A tyrosine projecting from a loop, just ahead of a helix, was the landmark of the binding site on the target, a WGR domain-containing protein from Fodinibius. The heavy chain of an antibody Fv gathered around this ring and the neighbouring helices, while the light chain lay over an adjoining strand and loop. All structures and binding changes described here were predicted by a computational model, and none was observed experimentally.

The target sequence was: MNTAQSFRKYYQTDRYKGFYKVKERFGQFSRTTVLIFSNGKKNIYASGMYTEEAMFKAFKAIDRYYAEKKRSDNELVEA

The starting antibody was: VH: QVQLQQPGSELVRPGASVKLSCKASGYTNPFYETHWVKQRPGQGLEWIGNIGLFFGKINYNEKFKRKATLTVDTSSNTAYMELSSLTSEDSAVYFCTVDHGAYWGQGTSVTVSS VL: DVVMTQTPLSLPVSLGDQASISCRSSQSLLDSFGDNLLHWYLQKPGQSPKLLIYKASNRFSGVPDRFSGSGSGTDFTLKISRVEAEDLGVYFCSQNINYPFTFGGGTKLEIK

The predicted pose of the binder on its target:
Amino acid sequence: MNTAQSFRKYYQTDRYKGFYKVKERFGQFSRTTVLIFSNGKKNIYASGMYTEEAMFKAFKAIDRYYAEKKRSDNELVEA
Amino acid sequence: QVQLQQPGSELVRPGASVKLSCKASGYTNPFYETHWVKQRPGQGLEWIGNIGLFFGKINYNEKFKRKATLTVDTSSNTAYMELSSLTSEDSAVYFCTVDHGAYWGQGTSVTVSS
Amino acid sequence: DVVMTQTPLSLPVSLGDQASISCRSSQSLLDSFGDNLLHWYLQKPGQSPKLLIYKASNRFSGVPDRFSGSGSGTDFTLKISRVEAEDLGVYFCSQNINYPFTFGGGTKLEIK
């Protein structure tokens, strides 16, 4: 299952893995749409020419956030 | 250069439905999105909603949520808007536009006639 | 909904005059990134709208420099320094800071 296919379940709800869209700055020929997703503690910013592009990037950034959090949690346990 | 093709006119009966098309050519971005705008005679532009090509994500103006249905056909780069339960208030020119209003179709004139 | 109010409704001019069109919004159009999400279009008779100015003051590609936009927050102005025959038509402002996106009622620029 590729990354785009796994995202298709979530795009219409504006939610992904505990994050939800709190802000959208709509592009107007600047070719820049900006989205902010939040889980109440962390804000994830993403941008793209269109909303769906920015969402794709936001979901990837959320996956990276959890990957980094897992690594950080493991370092605390081992200390 | 993005170009948007819309049929020039549609003559329809009250109570029927019509499906309007907007075919895009000359674009390469897989995430492009199409917006639909209504203009009745004399002026006044109303945003109906938008739909993205990649996922098909839709946003409706609540005013049109029970009137319009947006779809896309990714293989033909064509966006569609179906208008249902037509009345004389639906007689208007309907534009599609992409790239945040940089490119517009020529509009489809819909006439609802008894 | 964000209400967009344009004045005047009709603006008769002579060729070569300066023209000024006002657009006011019921809510601030200034976003958290410092951009005013207010745009200007010209619609000539029988044609679709054409983008002139985006984000309050930025001219779209190919738009003559006699067109300028200014303003911030809720008050915006489009100016044409020297009106030419090709400038005649209906001007619309629009906002895309909040759904639903909305347009002003239009200003018809016409010859006296």

Antibody residues carry the prefix H: or L: for the heavy or light chain, and target residues carry none. Numbering runs sequentially along each chain. Each variant was made from the best design up to that point, called the parent sequence.

The first variant changed L:aspartate 31 to leucine in CDR-L1, where the aspartate formed a salt bridge with Arg25. According to the model, this likely diminished binding greatly. No reliable pose emerged, but a hydrocarbon side chain could not have supplied the charge that paired with the arginine.

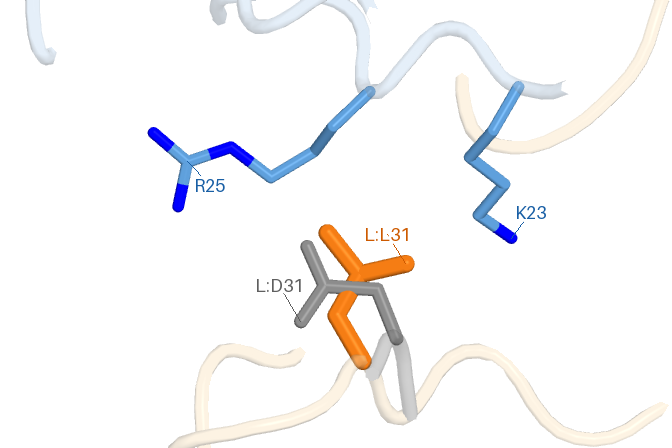
L:aspartate 31 (gray) to leucine (orange), laid onto the parent's pose beside target Lys23 and Arg25 (blue). These views use one predicted model apiece and draw its polar contacts as dashes; some don't hold up in repeat predictions, and the text doesn't count them.

The next variant combined H:isoleucine 58 to valine in CDR-H2, H:aspartate 99 to tyrosine in CDR-H3 and L:phenylalanine 33 to aspartate in CDR-L1. The isoleucine backbone had hydrogen-bonded to Gln12 and the aspartate to Tyr50, while the phenylalanine lay against Arg25 and Val34. The predicted consequence was strengthened binding, and this became the parent sequence. H:Val58 kept the backbone bond, H:Tyr99 rested on Phe29 and Met49, and L:Asp33 paired with Arg25. Nearby, L:Asp31 switched from Arg25 to Arg31, which L:Asp35 also engaged. Better charge matching and added aromatic packing were both plausible contributors, although no change was isolated.

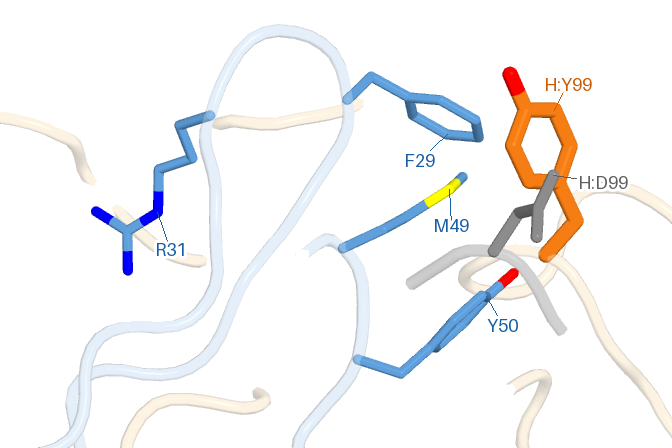
H:aspartate 99 to tyrosine, with target Phe29, Arg31, Met49 and Tyr50.

Changing H:tyrosine 32 to proline replaced a CDR-H1 ring that leaned on Tyr50. Relative to the parent sequence, it seemed in the model to strongly disfavor complex formation. The complex could not be placed with confidence; proline may have distorted the loop as well as removing the aromatic contact.

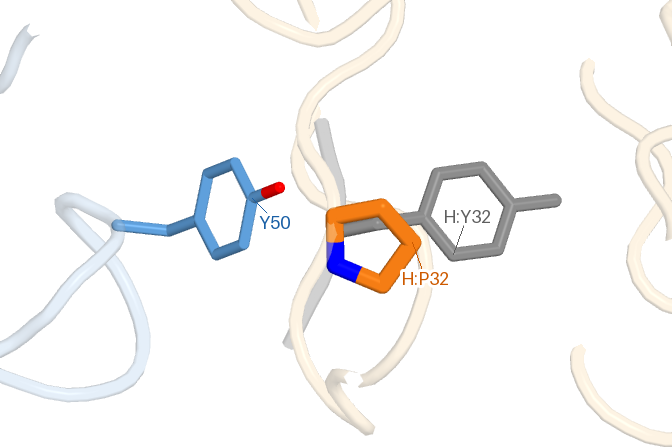
H:tyrosine 32 to proline, beside target Tyr50.

In CDR-H2, H:phenylalanine 54 to threonine replaced a side chain touching Ala4, Glu52 and Phe56. In this mutant, predicted binding was probably diminished. Threonine retained the backbone hydrogen bonds to Arg8 and Glu52 but none of the packing, and neighbouring H:Phe55 lost Phe7. A small polar residue apparently covered this helical surface less well.

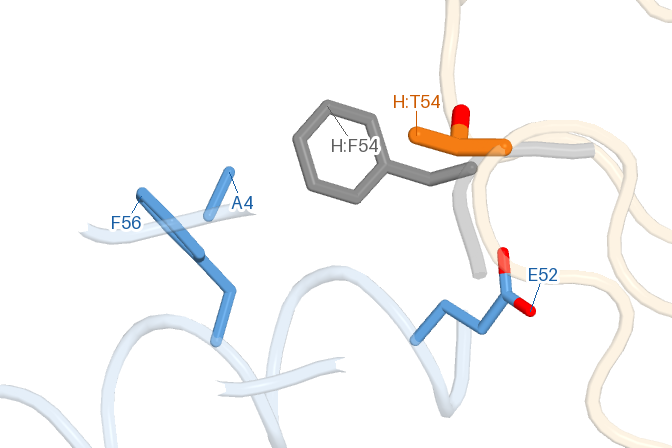
H:phenylalanine 54 to threonine, with target Ala4, Glu52 and Phe56.

The adjacent change, H:phenylalanine 55 to valine, concerned a ring nestled among Phe7, Arg8, Tyr11, Glu52 and Phe56. The model indicated that it likely diminished binding. Valine kept most of these neighbours but fell short of Phe56, suggesting that the position needed a longer or bulkier side chain.

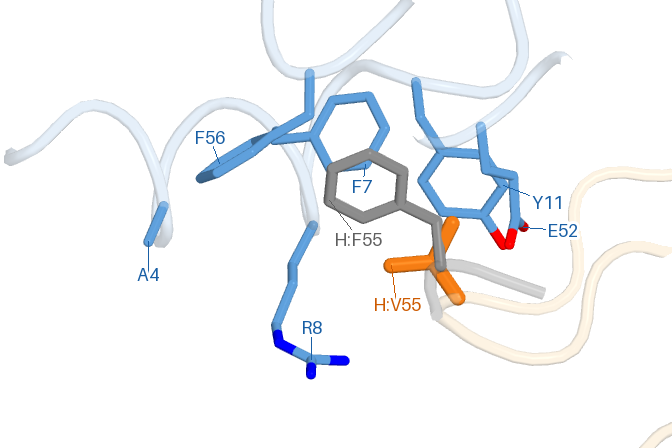
H:phenylalanine 55 to valine, among target Phe7, Arg8, Tyr11, Glu52 and Phe56.

Another variant joined H:phenylalanine 31 to lysine, H:lysine 57 to arginine and L:leucine 37 to valine. The CDR-H1 phenylalanine had contacted Tyr50, Glu52, Glu53 and Phe56, and the CDR-L1 leucine Arg31. The CDR-H2 lysine ran along Tyr11, Glu52 and Met55 to a salt bridge with Asp14. The computed consequence was severely weakened binding. Without a dependable pose, lost hydrophobic packing could not be distinguished from a poor fit of the broader arginine.

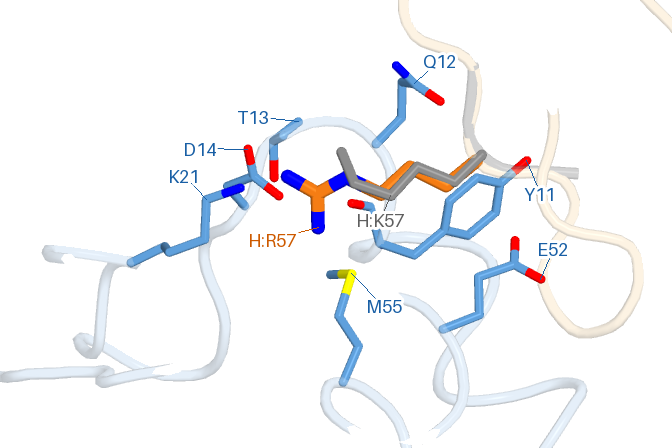
H:lysine 57 to arginine, laid onto the parent's pose near target Tyr11, Asp14, Lys21, Glu52 and Met55.

The changes H:glutamate 33 to serine, H:lysine 57 to isoleucine and H:tyrosine 99 to aspartate came together. The glutamate, in CDR-H1, had touched Tyr50 and hydrogen-bonded to Thr51; the lysine paired with Asp14, and the tyrosine covered Phe29 and Met49. Against the parent sequence, the combination was predicted to strongly disfavor complex formation. No trustworthy arrangement was found, perhaps because polar and nonpolar anchors were removed at once.

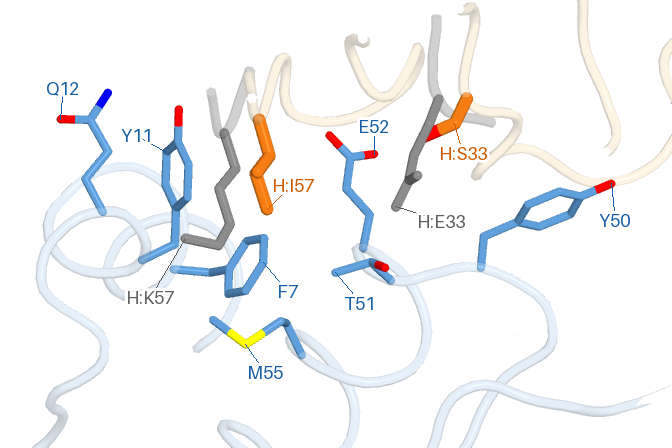
H:lysine 57 to isoleucine and H:glutamate 33 to serine, with target Tyr11, Tyr50, Thr51 and Glu52.

H:tyrosine 99 to aspartate recurred alongside H:histidine 100 to phenylalanine and, in CDR-L3, L:tyrosine 99 to arginine. H:Tyr99 had met Phe29 and Met49, the histidine lay against Gly27, Gln28, Phe29 and Tyr50, and L:Tyr99 touched Phe26. The mutant's modelled binding was roughly preserved, and the parent sequence stayed. H:Asp99 regained its bond to Tyr50, H:Phe100 kept much of the histidine's packing, and L:Arg99 reached Glu24 for a salt bridge while still touching Phe26. These gains may have offset losses, including the bonds from H:Glu33 to Thr51.

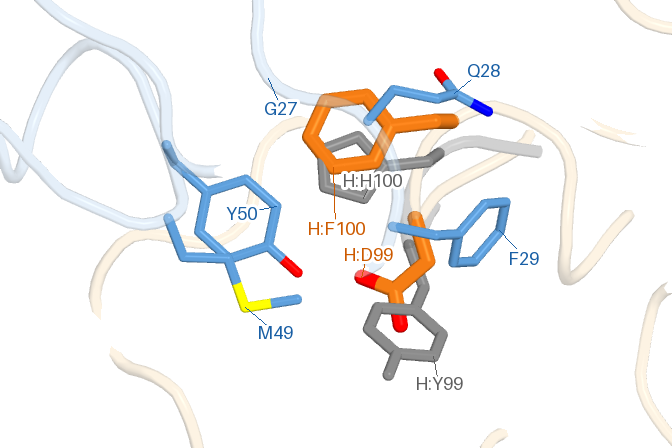
H:histidine 100 to phenylalanine and H:tyrosine 99 to aspartate, with target Gly27, Gln28, Phe29, Met49 and Tyr50.

In the framework, L:tyrosine 54 to alanine shortened a residue that abutted Phe29. By the model's account, this likely enhanced binding, and the variant became the parent sequence. Alanine still touched Phe29, and H:His100 gained a hydrogen bond to the Met49 backbone, although some packing disappeared elsewhere. Removing the ring may have let the target loop settle more comfortably between the chains.

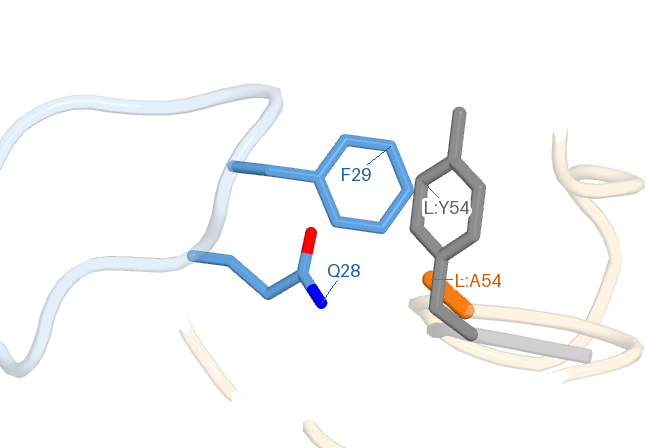
L:tyrosine 54 to alanine, beside target Gln28 and Phe29.

H:leucine 53 to glutamine altered a CDR-H2 residue that only grazed Glu52. The expected consequence was essentially preserved binding, and the change was not kept. Glutamine remained equally peripheral, which probably explained the indifference to its polarity.

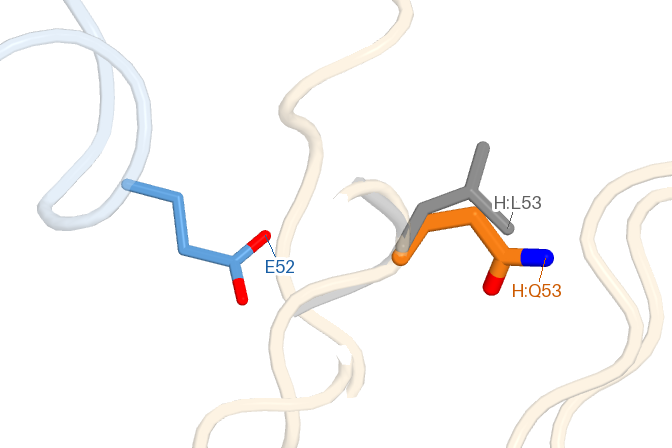
H:leucine 53 to glutamine, near target Glu52.

The same residue at the fringe of Glu52 was then changed differently, H:leucine 53 to proline. Compared with the parent sequence, this appeared to disfavor the modelled complex greatly. Proline and H:Phe54 now met Tyr50, but H:Tyr27 and H:Asn29 lost their hold on it. Since glutamine was tolerated, the likely cause was proline's constraint on the backbone, which could have rearranged the loops around Tyr50.

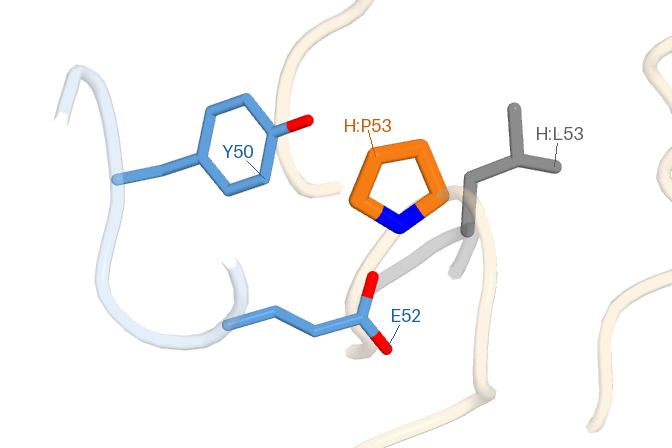
H:leucine 53 to proline, with target Tyr50 and Glu52.

In CDR-L2, L:lysine 55 to leucine replaced a hydrogen-bond donor to Ser30. For this mutant, computed binding was about the same, and the parent sequence was retained. Leucine lay against Gln28 and Arg31 instead, apparently trading a polar contact for packing of similar worth.

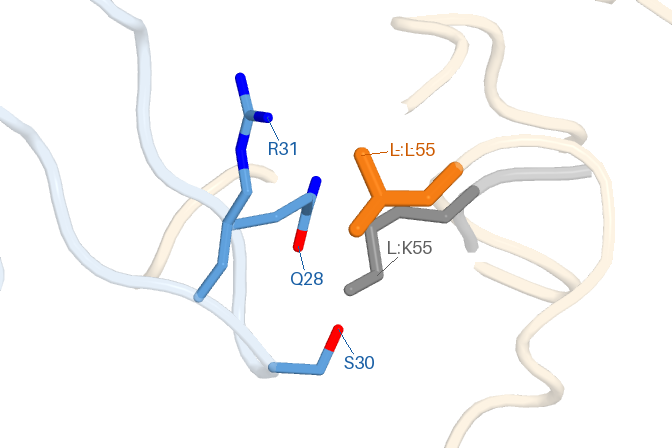
L:lysine 55 to leucine, with target Gln28, Ser30 and Arg31.

A further variant carried H:lysine 57 to phenylalanine, H:valine 58 to tyrosine and H:histidine 100 to phenylalanine. The lysine had bonded to Asp14 and the Tyr11 backbone, the valine backbone to Gln12, and the histidine to the Met49 backbone. The model suggested that binding was likely much diminished, and it offered no convincing pose. H:Phe100 had been tolerated in another combination, so suspicion fell tentatively on the added bulk and lost charge in CDR-H2.

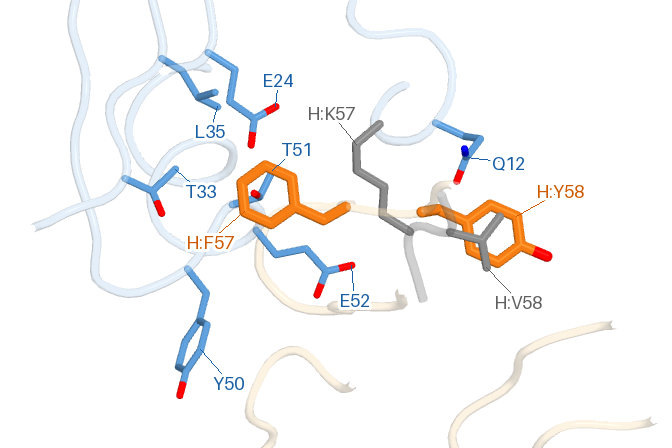
H:lysine 57 to phenylalanine and H:valine 58 to tyrosine, laid onto the parent's pose with target Gln12, Tyr50, Thr51 and Glu52.

On the light chain, L:aspartate 33 to leucine accompanied L:asparagine 98 to serine and L:tyrosine 99 to glycine. The aspartate had paired with Arg25, while the asparagine brushed Phe26 and the tyrosine rested against it. The predicted consequence was greatly weakened binding. Leucine touched Arg25 without balancing its charge, and serine and glycine scarcely reached Phe26. Both the lost salt bridge and the lost aromatic cover could have contributed.

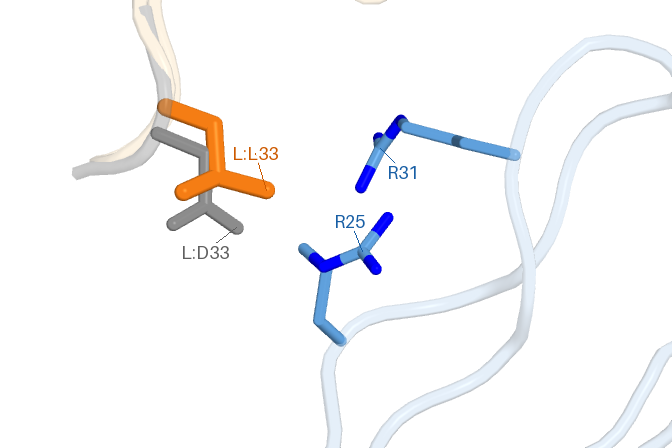
L:aspartate 33 to leucine, with target Arg25 and Arg31.

L:aspartate 31 to serine revisited the carboxylate that now paired with Arg31. Relative to the parent sequence, it seemed to disfavor complex formation in the model. Serine made only glancing contact with Arg25, and L:Asp35 and L:Leu37 no longer packed against Arg31. Together with the earlier leucine, this implied a need for negative charge that polarity alone did not meet.

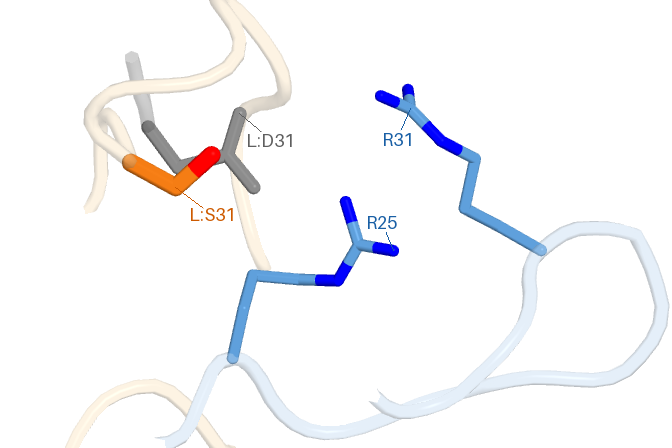
L:aspartate 31 to serine, with target Arg25 and Arg31.

H:phenylalanine 55 to methionine was combined with H:lysine 57 to leucine and, in CDR-L2, L:phenylalanine 60 to glutamate. The original residues had respectively occupied the patch around Phe7, Tyr11 and Phe56, paired with Asp14, and flanked Phe29. The mutant's predicted binding was sharply diminished. No pose was secure enough to interpret, though losing the salt bridge or placing a charge beside Phe29 could each have been costly.

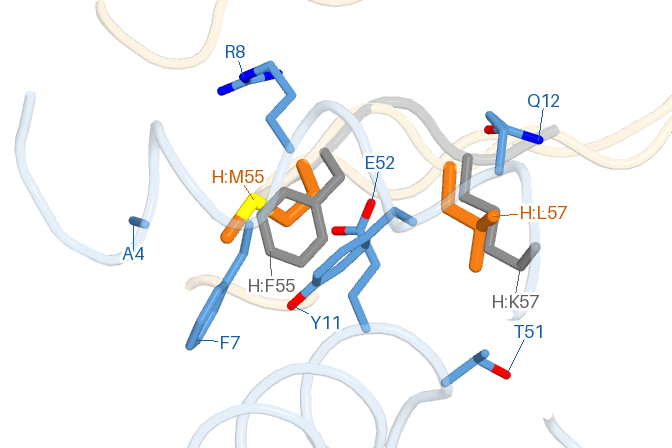
H:phenylalanine 55 to methionine and H:lysine 57 to leucine, with target Phe7, Arg8, Tyr11 and Glu52.

H:glutamate 33 to isoleucine, made alone, replaced the residue that touched Tyr50 and hydrogen-bonded to the side chain and backbone of Thr51. From the model's prediction, it likely reduced binding by a wide margin. The binding geometry was left unresolved, but a branched hydrocarbon could not have accepted those hydrogen bonds and may also have fitted poorly.

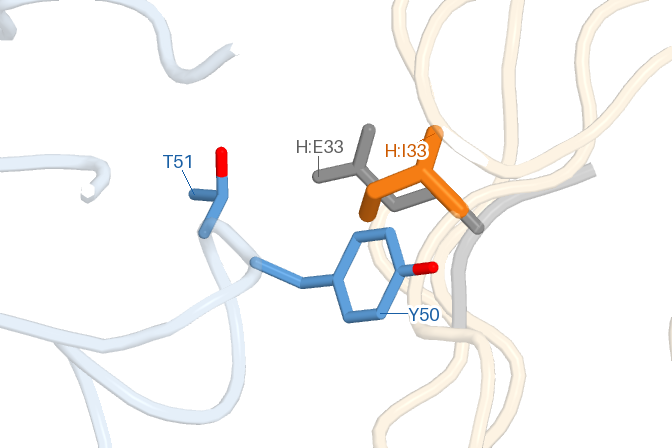
H:glutamate 33 to isoleucine, laid onto the parent's pose beside target Tyr50 and Thr51.

H:phenylalanine 55 to methionine was also made singly, replacing the ring among Phe7, Arg8, Tyr11, Glu52 and Phe56. The modelled consequence was approximately preserved binding, and the change was not adopted. Methionine contacted Ala4, Arg8 and Tyr11, while H:Phe54 picked up Tyr11 and Glu52. A long, flexible side chain apparently allowed a repacking that valine did not. The earlier combination containing methionine therefore probably suffered from its other changes.

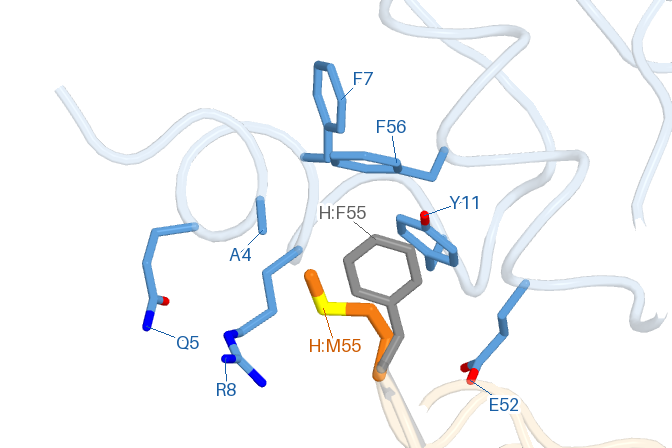
H:phenylalanine 55 to methionine, among target Ala4, Phe7, Arg8, Tyr11, Glu52 and Phe56.

The best design overall carried H:isoleucine 58 to valine, H:aspartate 99 to tyrosine, L:phenylalanine 33 to aspartate and L:tyrosine 54 to alanine. It was predicted to bind far better than the starting antibody, with moderate confidence in the modelled interface.

Its sequence was: VH: QVQLQQPGSELVRPGASVKLSCKASGYTNPFYETHWVKQRPGQGLEWIGNIGLFFGKVNYNEKFKRKATLTVDTSSNTAYMELSSLTSEDSAVYFCTVYHGAYWGQGTSVTVSS VL: DVVMTQTPLSLPVSLGDQASISCRSSQSLLDSDGDNLLHWYLQKPGQSPKLLIAKASNRFSGVPDRFSGSGSGTDFTLKISRVEAEDLGVYFCSQNINYPFTFGGGTKLEIK

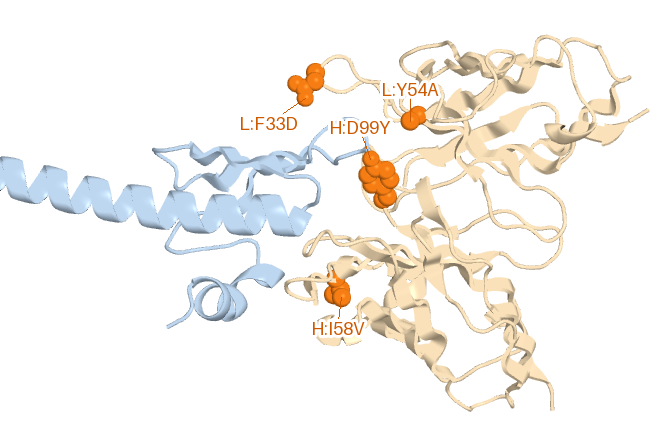
The whole final complex, with the target in pale blue, the antibody in pale orange and the side chains that differ from the start as orange spheres.

Taken together, the predictions favored a binder that met Arg25 and Arg31 with an acidic CDR-L1. The evidence was clearest for L:Asp31, while L:Asp33 was supported only in combinations. Around Tyr50 and Thr51 they favored keeping H:Tyr32 and the hydrogen-bond acceptor H:Glu33. Against the helices they favored large hydrophobic residues, namely phenylalanine or methionine at H:55 and probably phenylalanine at H:54. Beside Phe29, alanine was preferred to tyrosine at L:54, and H:Tyr99 belonged to the improved design without being shown to be essential.

The predictions argued against proline at H:32 or H:53, neutral residues at L:31, isoleucine at H:33 and short side chains on the helical patch. They also supported leaving H:Lys57 opposite Asp14, since every variant that replaced it fared far worse in the model, although always in the company of other changes.